# Substitutions in a minibinder against a Neobacillus protein

The target is a carboxymuconolactone decarboxylase family protein from Neobacillus.

Target sequence: METRYERGLKLLAEVVGLPAHRTKAKLDSFAPEAGIFLAEYFGDFYSRPQLDLKTREMVTLTALAATGKLPQLKVHLQAALNTGCTAEEIKEIMMQLILYTGFPTALNALDTVHEFFNEKENE

Starting binder: MSRIVKKLMEVMAEMKGIADAVQDQASLKEALKAFGKELKRLLAKANDSERAEMKKMINSFFNEELRGSAKKYGIEDELDALLKEVLS

In silico complex, binder last:
Amino acid sequence: METRYERGLKLLAEVVGLPAHRTKAKLDSFAPEAGIFLAEYFGDFYSRPQLDLKTREMVTLTALAATGKLPQLKVHLQAALNTGCTAEEIKEIMMQLILYTGFPTALNALDTVHEFFNEKENE
Amino acid sequence: MSRIVKKLMEVMAEMKGIADAVQDQASLKEALKAFGKELKRLLAKANDSERAEMKKMINSFFNEELRGSAKKYGIEDELDALLKEVLS
């Protein structure tokens, strides 16, 4: 039977990929218990069957955009693609935020999305 | 240097930093899986010339930079399997 830690590490690798492991490695070198919590808590929520991984990432994008956590939003844009979101779906999420967060918050999120896709195109 | 080869170097440097910082076998195993997925994504985007160069760089990186960490945590077989999969 997997530990919470092992389950979280597997889900971080599957959903987020290398950027999550970069974040965890920084924590491992500086605040290792936070690195353990990152993996455990991620797995605690992302393993719950009530929402699939694509839906969970759509909720995550919304929360990060609405709270202005733009560096983490950028990490989770890749995670959204990994779980099956399309570029159009991601843009639509940020468009809908205009209604509930107002233009400044939504524009910051749209700028981040635009920047992310420009960087991907240039790879 | 081509843009995709430069990206490969960045990803390899990132993985080296991760391998140096991990504190247990499970962390290294899962980071390697994520690394392998990223390597395959980059190789798929490359043209034939770039891909050949990248495969040589990847083989060297696995054997020169990652093998020590894999030995430390007892997962050389997993490293070798991943390398074979990526280069196939």

All structures and outcomes here are computed predictions, and none comes from an experiment.

## Trial 1: R3→S and E30→L

This pair badly underperforms the starting design in silico. Binder R3, in helix 1, lies against target N122 and E123, while E30, in helix 2, rests on target L9 and K10. With both replaced, no reliable binding pose emerges, so neither substitution can be singled out.

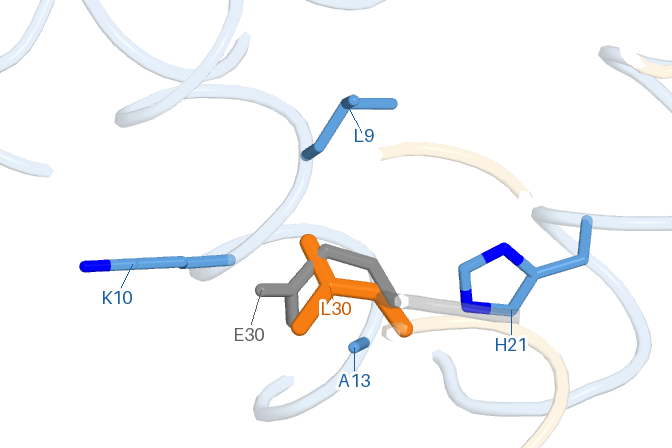
E30→L near target L9, K10, A13 and H21, with the old side chain gray, the new one orange and the target's residues blue. Here and below, any dashes link polar atoms that lie close in one sampled model; the text counts only contacts that most of the models share.

## Trial 2: A21→Q and R41→F

These substitutions are predicted to be harmless, but bring no gain. In helix 1, glutamine keeps alanine's contact with target A25 and also reaches K26. In helix 2, phenylalanine gives up R41's salt bridge to target E123, along with its awkward proximity to the positive K120. Those changes may offset each other.

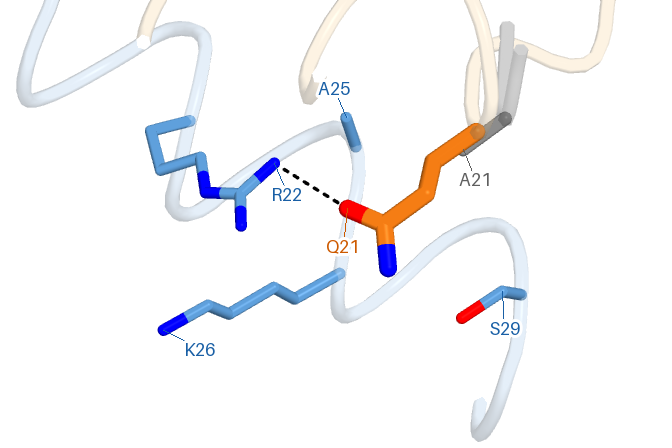
A21→Q beside target R22, A25, K26 and S29.

## Trial 3: E30→P and R41→K

The predicted effect is strongly negative. Binder P30 touches target L9 but no longer K10, and K41 loses the E123 salt bridge, only grazing Q78. Since trial 2 tolerates losing that bridge, I suspect the proline, which lacks the backbone NH that helps hold a helix together.

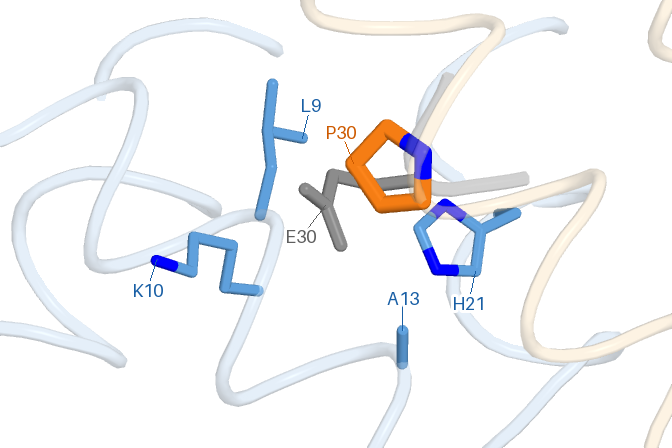
E30→P with target L9, K10, A13 and H21.

## Trial 4: E30→Y and A44→K

This design outperforms the start by a wide margin in silico and becomes the current lead. Binder Y30 sits on target L9 and K10, as glutamate does, but its ring offers more surface to the leucine and the lysine's hydrocarbon stem. Position 44, further along helix 2, has no lasting target contact before or after. Tyrosine is therefore the likelier contributor, though it isn't tested alone.

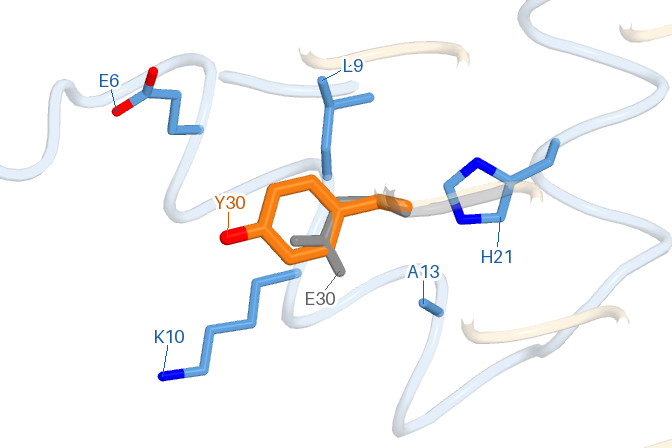
E30→Y among target E6, L9, K10, A13 and H21.

## Trial 5: Q23→K and A26→L

Together these are predicted to stabilize the complex, and both carry forward into the current lead. Binder K23, in the loop, keeps glutamine's contact with target D28 and brings a complementary charge. In helix 2, A26 only brushes the target, whereas the longer leucine settles against Y5 and E6.

Target E6 also gains a salt bridge from binder K29 and a hydrogen bond from Y30, although binder D24 now sits near the like-charged target D28. A snugger fit around E6 could explain the gain.

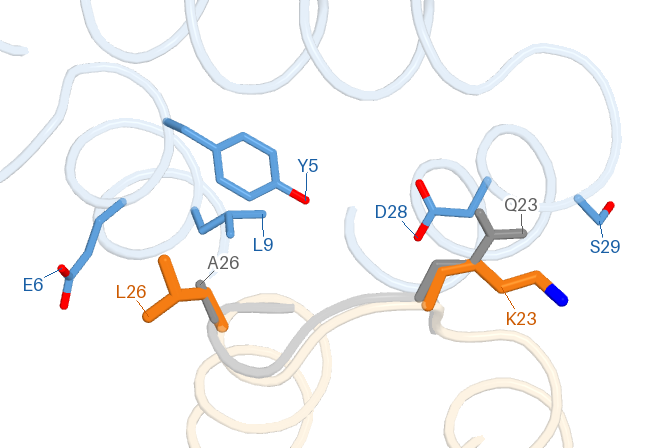
A26→L and Q23→K with target Y5, E6, L9, D28 and S29.

## Trial 6: D24→Q and L42→M

Against the current lead, this pair is predicted to be very harmful. In the binder's loop, Q24 preserves the hydrogen bond and packing with target Y5 and removes the repulsion from D28. In helix 2, M42 loses only a faint contact with target E123, while binder A34 slips off target L18. These changes hardly explain so large a drop.

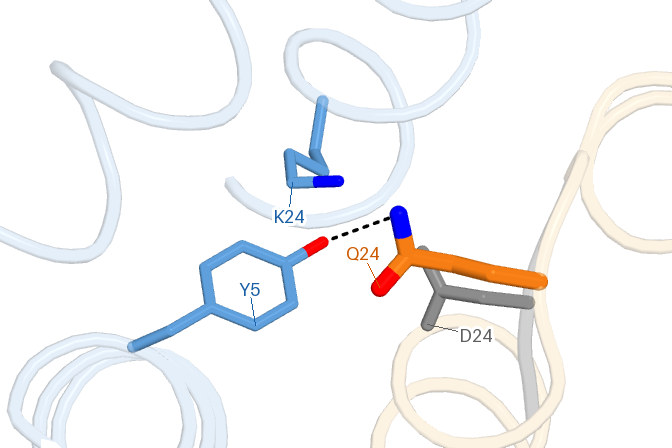
D24→Q next to target Y5 and K24.

## Trial 7: I18→M and R41→E

The substitutions are predicted to destabilize the complex considerably. Binder I18, in helix 1, nestles among target L18, H21, R22 and A25, and methionine retains only A25. Binder E14 also leaves target L18, and E41 cannot keep the salt bridge to E123. The lost packing around position 18 looks the more probable cause.

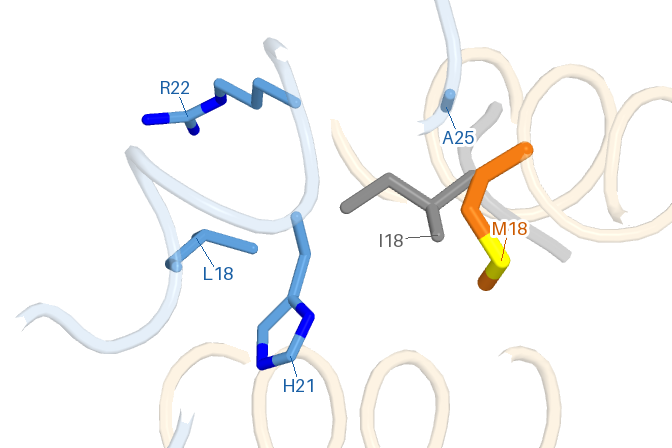
I18→M facing target L18, H21, R22 and A25.

## Trial 8: A31→P and K45→I

This variant underperforms the current lead in silico. Binder P31 still touches target H21, but may distort helix 2. Isoleucine cannot reproduce K45's salt bridge to target E123 or its hydrogen bond to the K120 backbone. The helix also loses contacts with target E6, E14 and G17, and either substitution could be responsible.

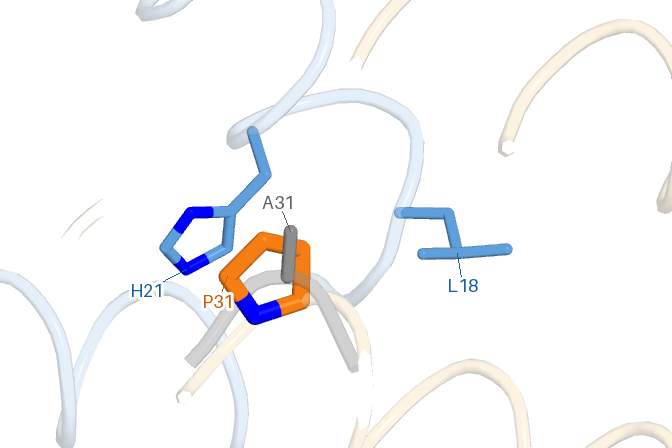
A31→P alongside target L18 and H21.

## Trial 9: R41→E and L42→I

The predicted effect is essentially neutral, so the current lead stays. Both binder positions disengage, ending R41's salt bridge and L42's marginal contact with target E123. R41 appears dispensable, which strengthens the case against I18→M in trial 7.

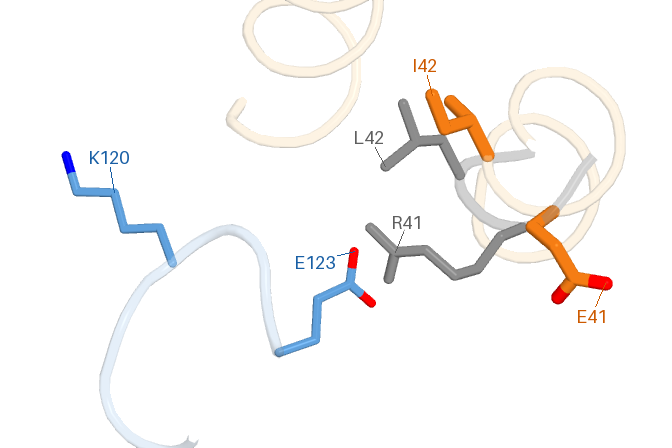
R41→E and L42→I near target K120 and E123.

## Trial 10: I18→L and D24→N

Despite being conservative, these substitutions are predicted to be very harmful. Leucine at binder position 18 keeps only target H21 from isoleucine's patch, and N24 loses its hydrogen bond to target Y5. Binder E14, A21 and K23 shed contacts too. Isoleucine branches closer to the backbone than leucine, a shape that may matter here, though N24 could share the blame.

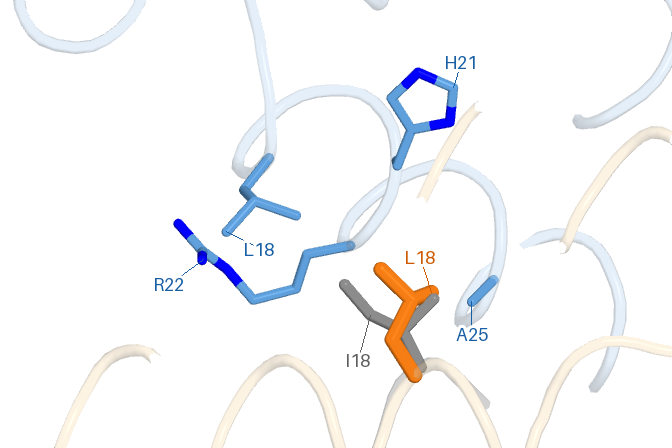
I18→L with target L18, H21, R22 and A25.

## Trial 11: K29→R and K37→I

In silico, this pair performs about level with the current lead, which is retained. Binder R29 drops the salt bridge to target E6. I37 trades a hydrogen bond to the target's E14 backbone for a glancing contact with A13. Neither polar link from helix 2 seems essential.

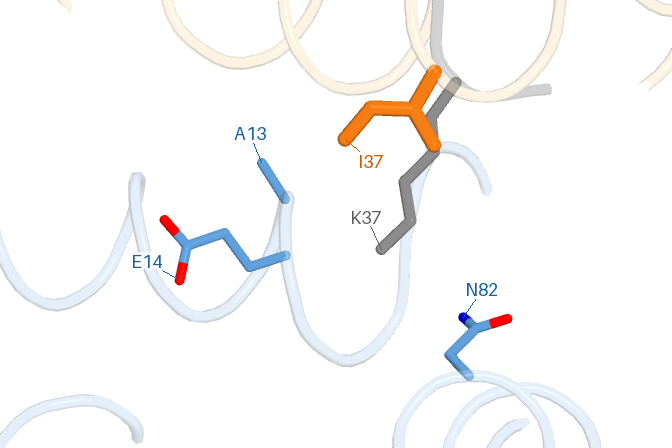
K37→I near target A13, E14 and N82.

## Trial 12: R3→H and I18→F

A large destabilization of the complex is predicted. Binder H3 only skims target E123, against which arginine packs. F18 reaches target H21 and A25 but loses L18 and R22, and binder E14, A21 and K23 again give up contacts. The ring may be too bulky to let helix 1 seat properly, although histidine's share is unknown.

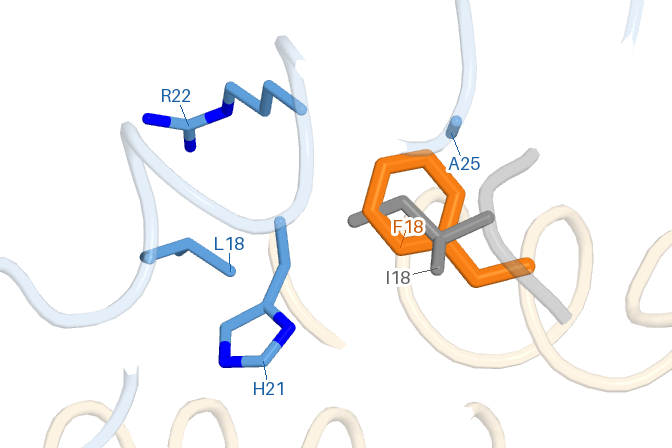
I18→F against target L18, H21, R22 and A25.

## Trial 13: E14→Q and D24→N

Swapping these two acids for amides has a strongly negative predicted effect. Binder E14, in helix 1, packs against target L18 and R22 and forms a salt bridge with the arginine. Neutral glutamine hardly reaches either. Binder N24 keeps the hydrogen bond to target Y5 but not the packing. Both charges may matter, but the pair cannot separate them.

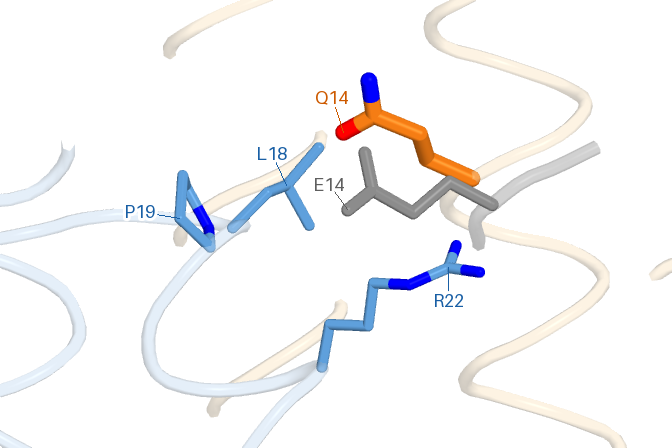
E14→Q beside target L18, P19 and R22.

## Trial 14: I4→R and K23→Y

The current lead outperforms this variant in silico. Binder R4, in helix 1, turns a faint contact with target E123 into packing and a hydrogen bond to its backbone. Y23 stays on target D28 and adds P32. The added contacts don't account for the decline, though removing a positive charge beside D28 might contribute.

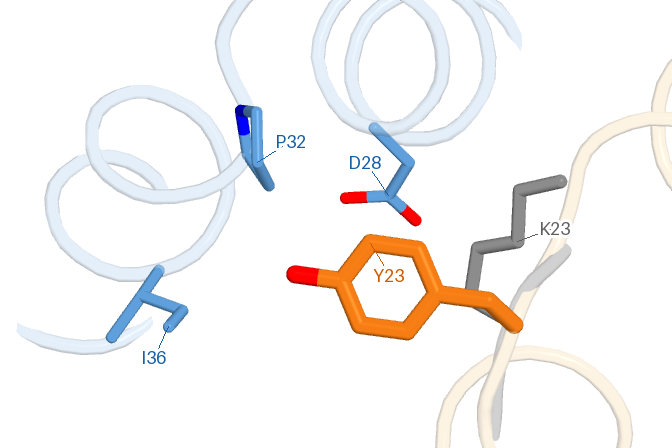
K23→Y with target D28, P32 and I36.

## Trial 15: R3→N and Y30→L

This combination is predicted to do substantial harm. Binder N3 leaves target E123 and just grazes N122. L30 still covers target L9, K10 and A13 but loses E6, having no hydroxyl for the hydrogen bond. Nearby, binder L26 leaves target Y5, and S27 loses its hydrogen bond to target K24. This fits a special role for tyrosine, but as in trial 1, R3 changes at the same time.

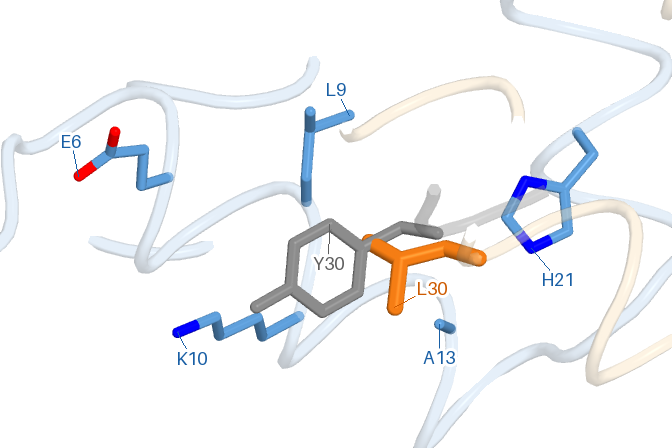
Y30→L among target E6, L9, K10, A13 and H21.

## Trial 16: A21→G and K29→R

Both together are predicted to be harmless, without improving on the current lead. Glycine removes the binder methyl group that rests on target A25, and R29 again forgoes the salt bridge to target E6. Both contacts look peripheral.

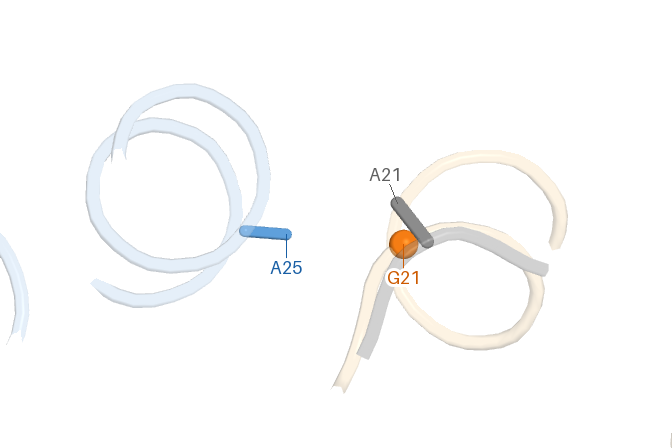
A21→G opposite target A25.

## Trial 17: L32→F and K33→V

These helix 2 substitutions are predicted to be helpful, and the design becomes the current lead. Binder K33 has no persistent target contact, whereas valine packs against target A13, a good match between small nonpolar groups. Position 32 stays off the target with either side chain, so any benefit from phenylalanine is probably within the binder. Their separate shares are unknown.

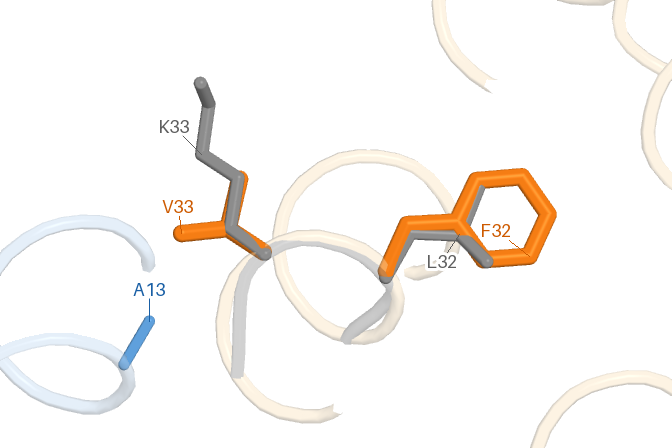
K33→V and L32→F near target A13.

## Trial 18: I18→P and A31→E

The predicted effect is negative. Binder P18 abandons isoleucine's patch, only brushing target A25 and S29, while binder E14 and A21 lose packing. E31 keeps alanine's contact with target H21. Lost side-chain fit and a disturbed helix 1 are plausible causes.

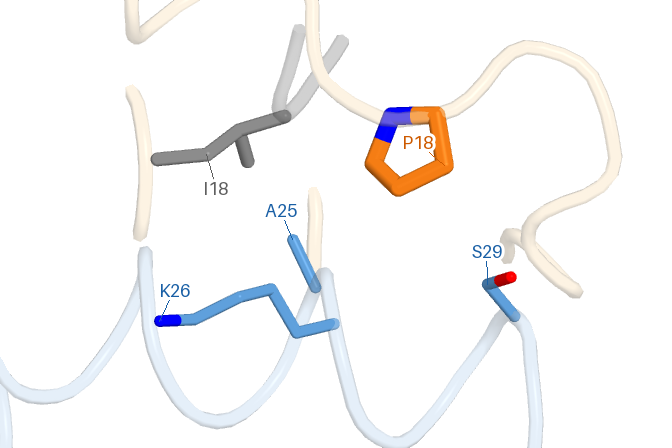
I18→P with target A25, K26 and S29, the old binder overlaid on the new pose.

## Trial 19: K29→A and F35→P

This variant falls far short of the current lead in silico, with no dependable pose. The substitutions remove binder K29's salt bridge to target E6 and F35's ring from target L18. Trials 11 and 16 tolerate losing that bridge, so proline in the middle of helix 2 is the stronger suspect.

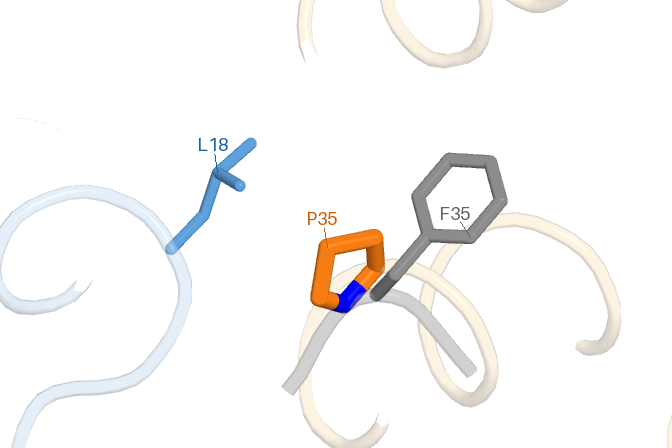
F35→P beside target L18.

## The final design

The best design is the one from trial 17, carrying Q23→K, A26→L, E30→Y, L32→F, K33→V and A44→K. It greatly outperforms the start in silico, and its interface is predicted with confidence.

Final sequence: MSRIVKKLMEVMAEMKGIADAVKDQLSLKYAFVAFGKELKRLLKKANDSERAEMKKMINSFFNEELRGSAKKYGIEDELDALLKEVLS

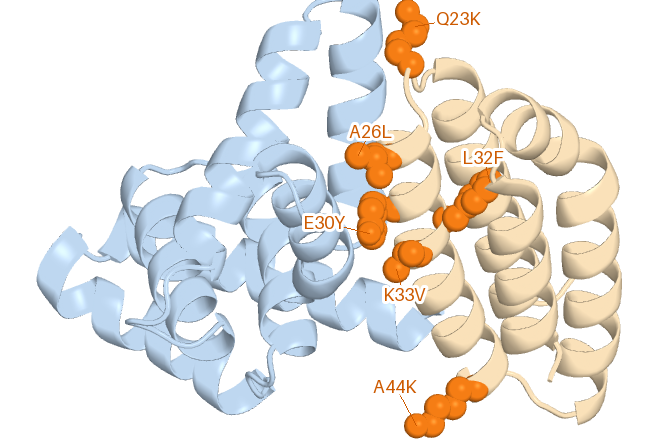
The final complex, with the target pale blue, the binder pale orange and the side chains that differ from the start as orange spheres.

## What this target wants from a binder

The predictions favor close packing along the target's Y5 to A13 stretch. That means leucine at binder position 26, tyrosine at 30 to cover target L9 and K10 while hydrogen bonding to E6, and valine at 33. Each arrives with a second substitution, so individual credit is inferred.

Around target L18, H21 and R22, they favor isoleucine at binder position 18, supported by E14's salt bridge and packing from A34 and F35. Every design with methionine, leucine, phenylalanine or proline at 18 underperforms. In and beside the binder's loop, they favor K23 near target D28, with D24 and S27 hydrogen bonding to Y5. Designs with an amide at 24 fare poorly, even when that bond survives.

Binder positions 21, 29, 37 and 41 look more forgiving, so a salt bridge is not automatically valuable. Be cautious with R3 and K45, which are replaced only in underperforming pairs. Above all, the predictions argue against prolines in the binding helices and against trading the fit at positions 18 and 30 for generic hydrophobicity.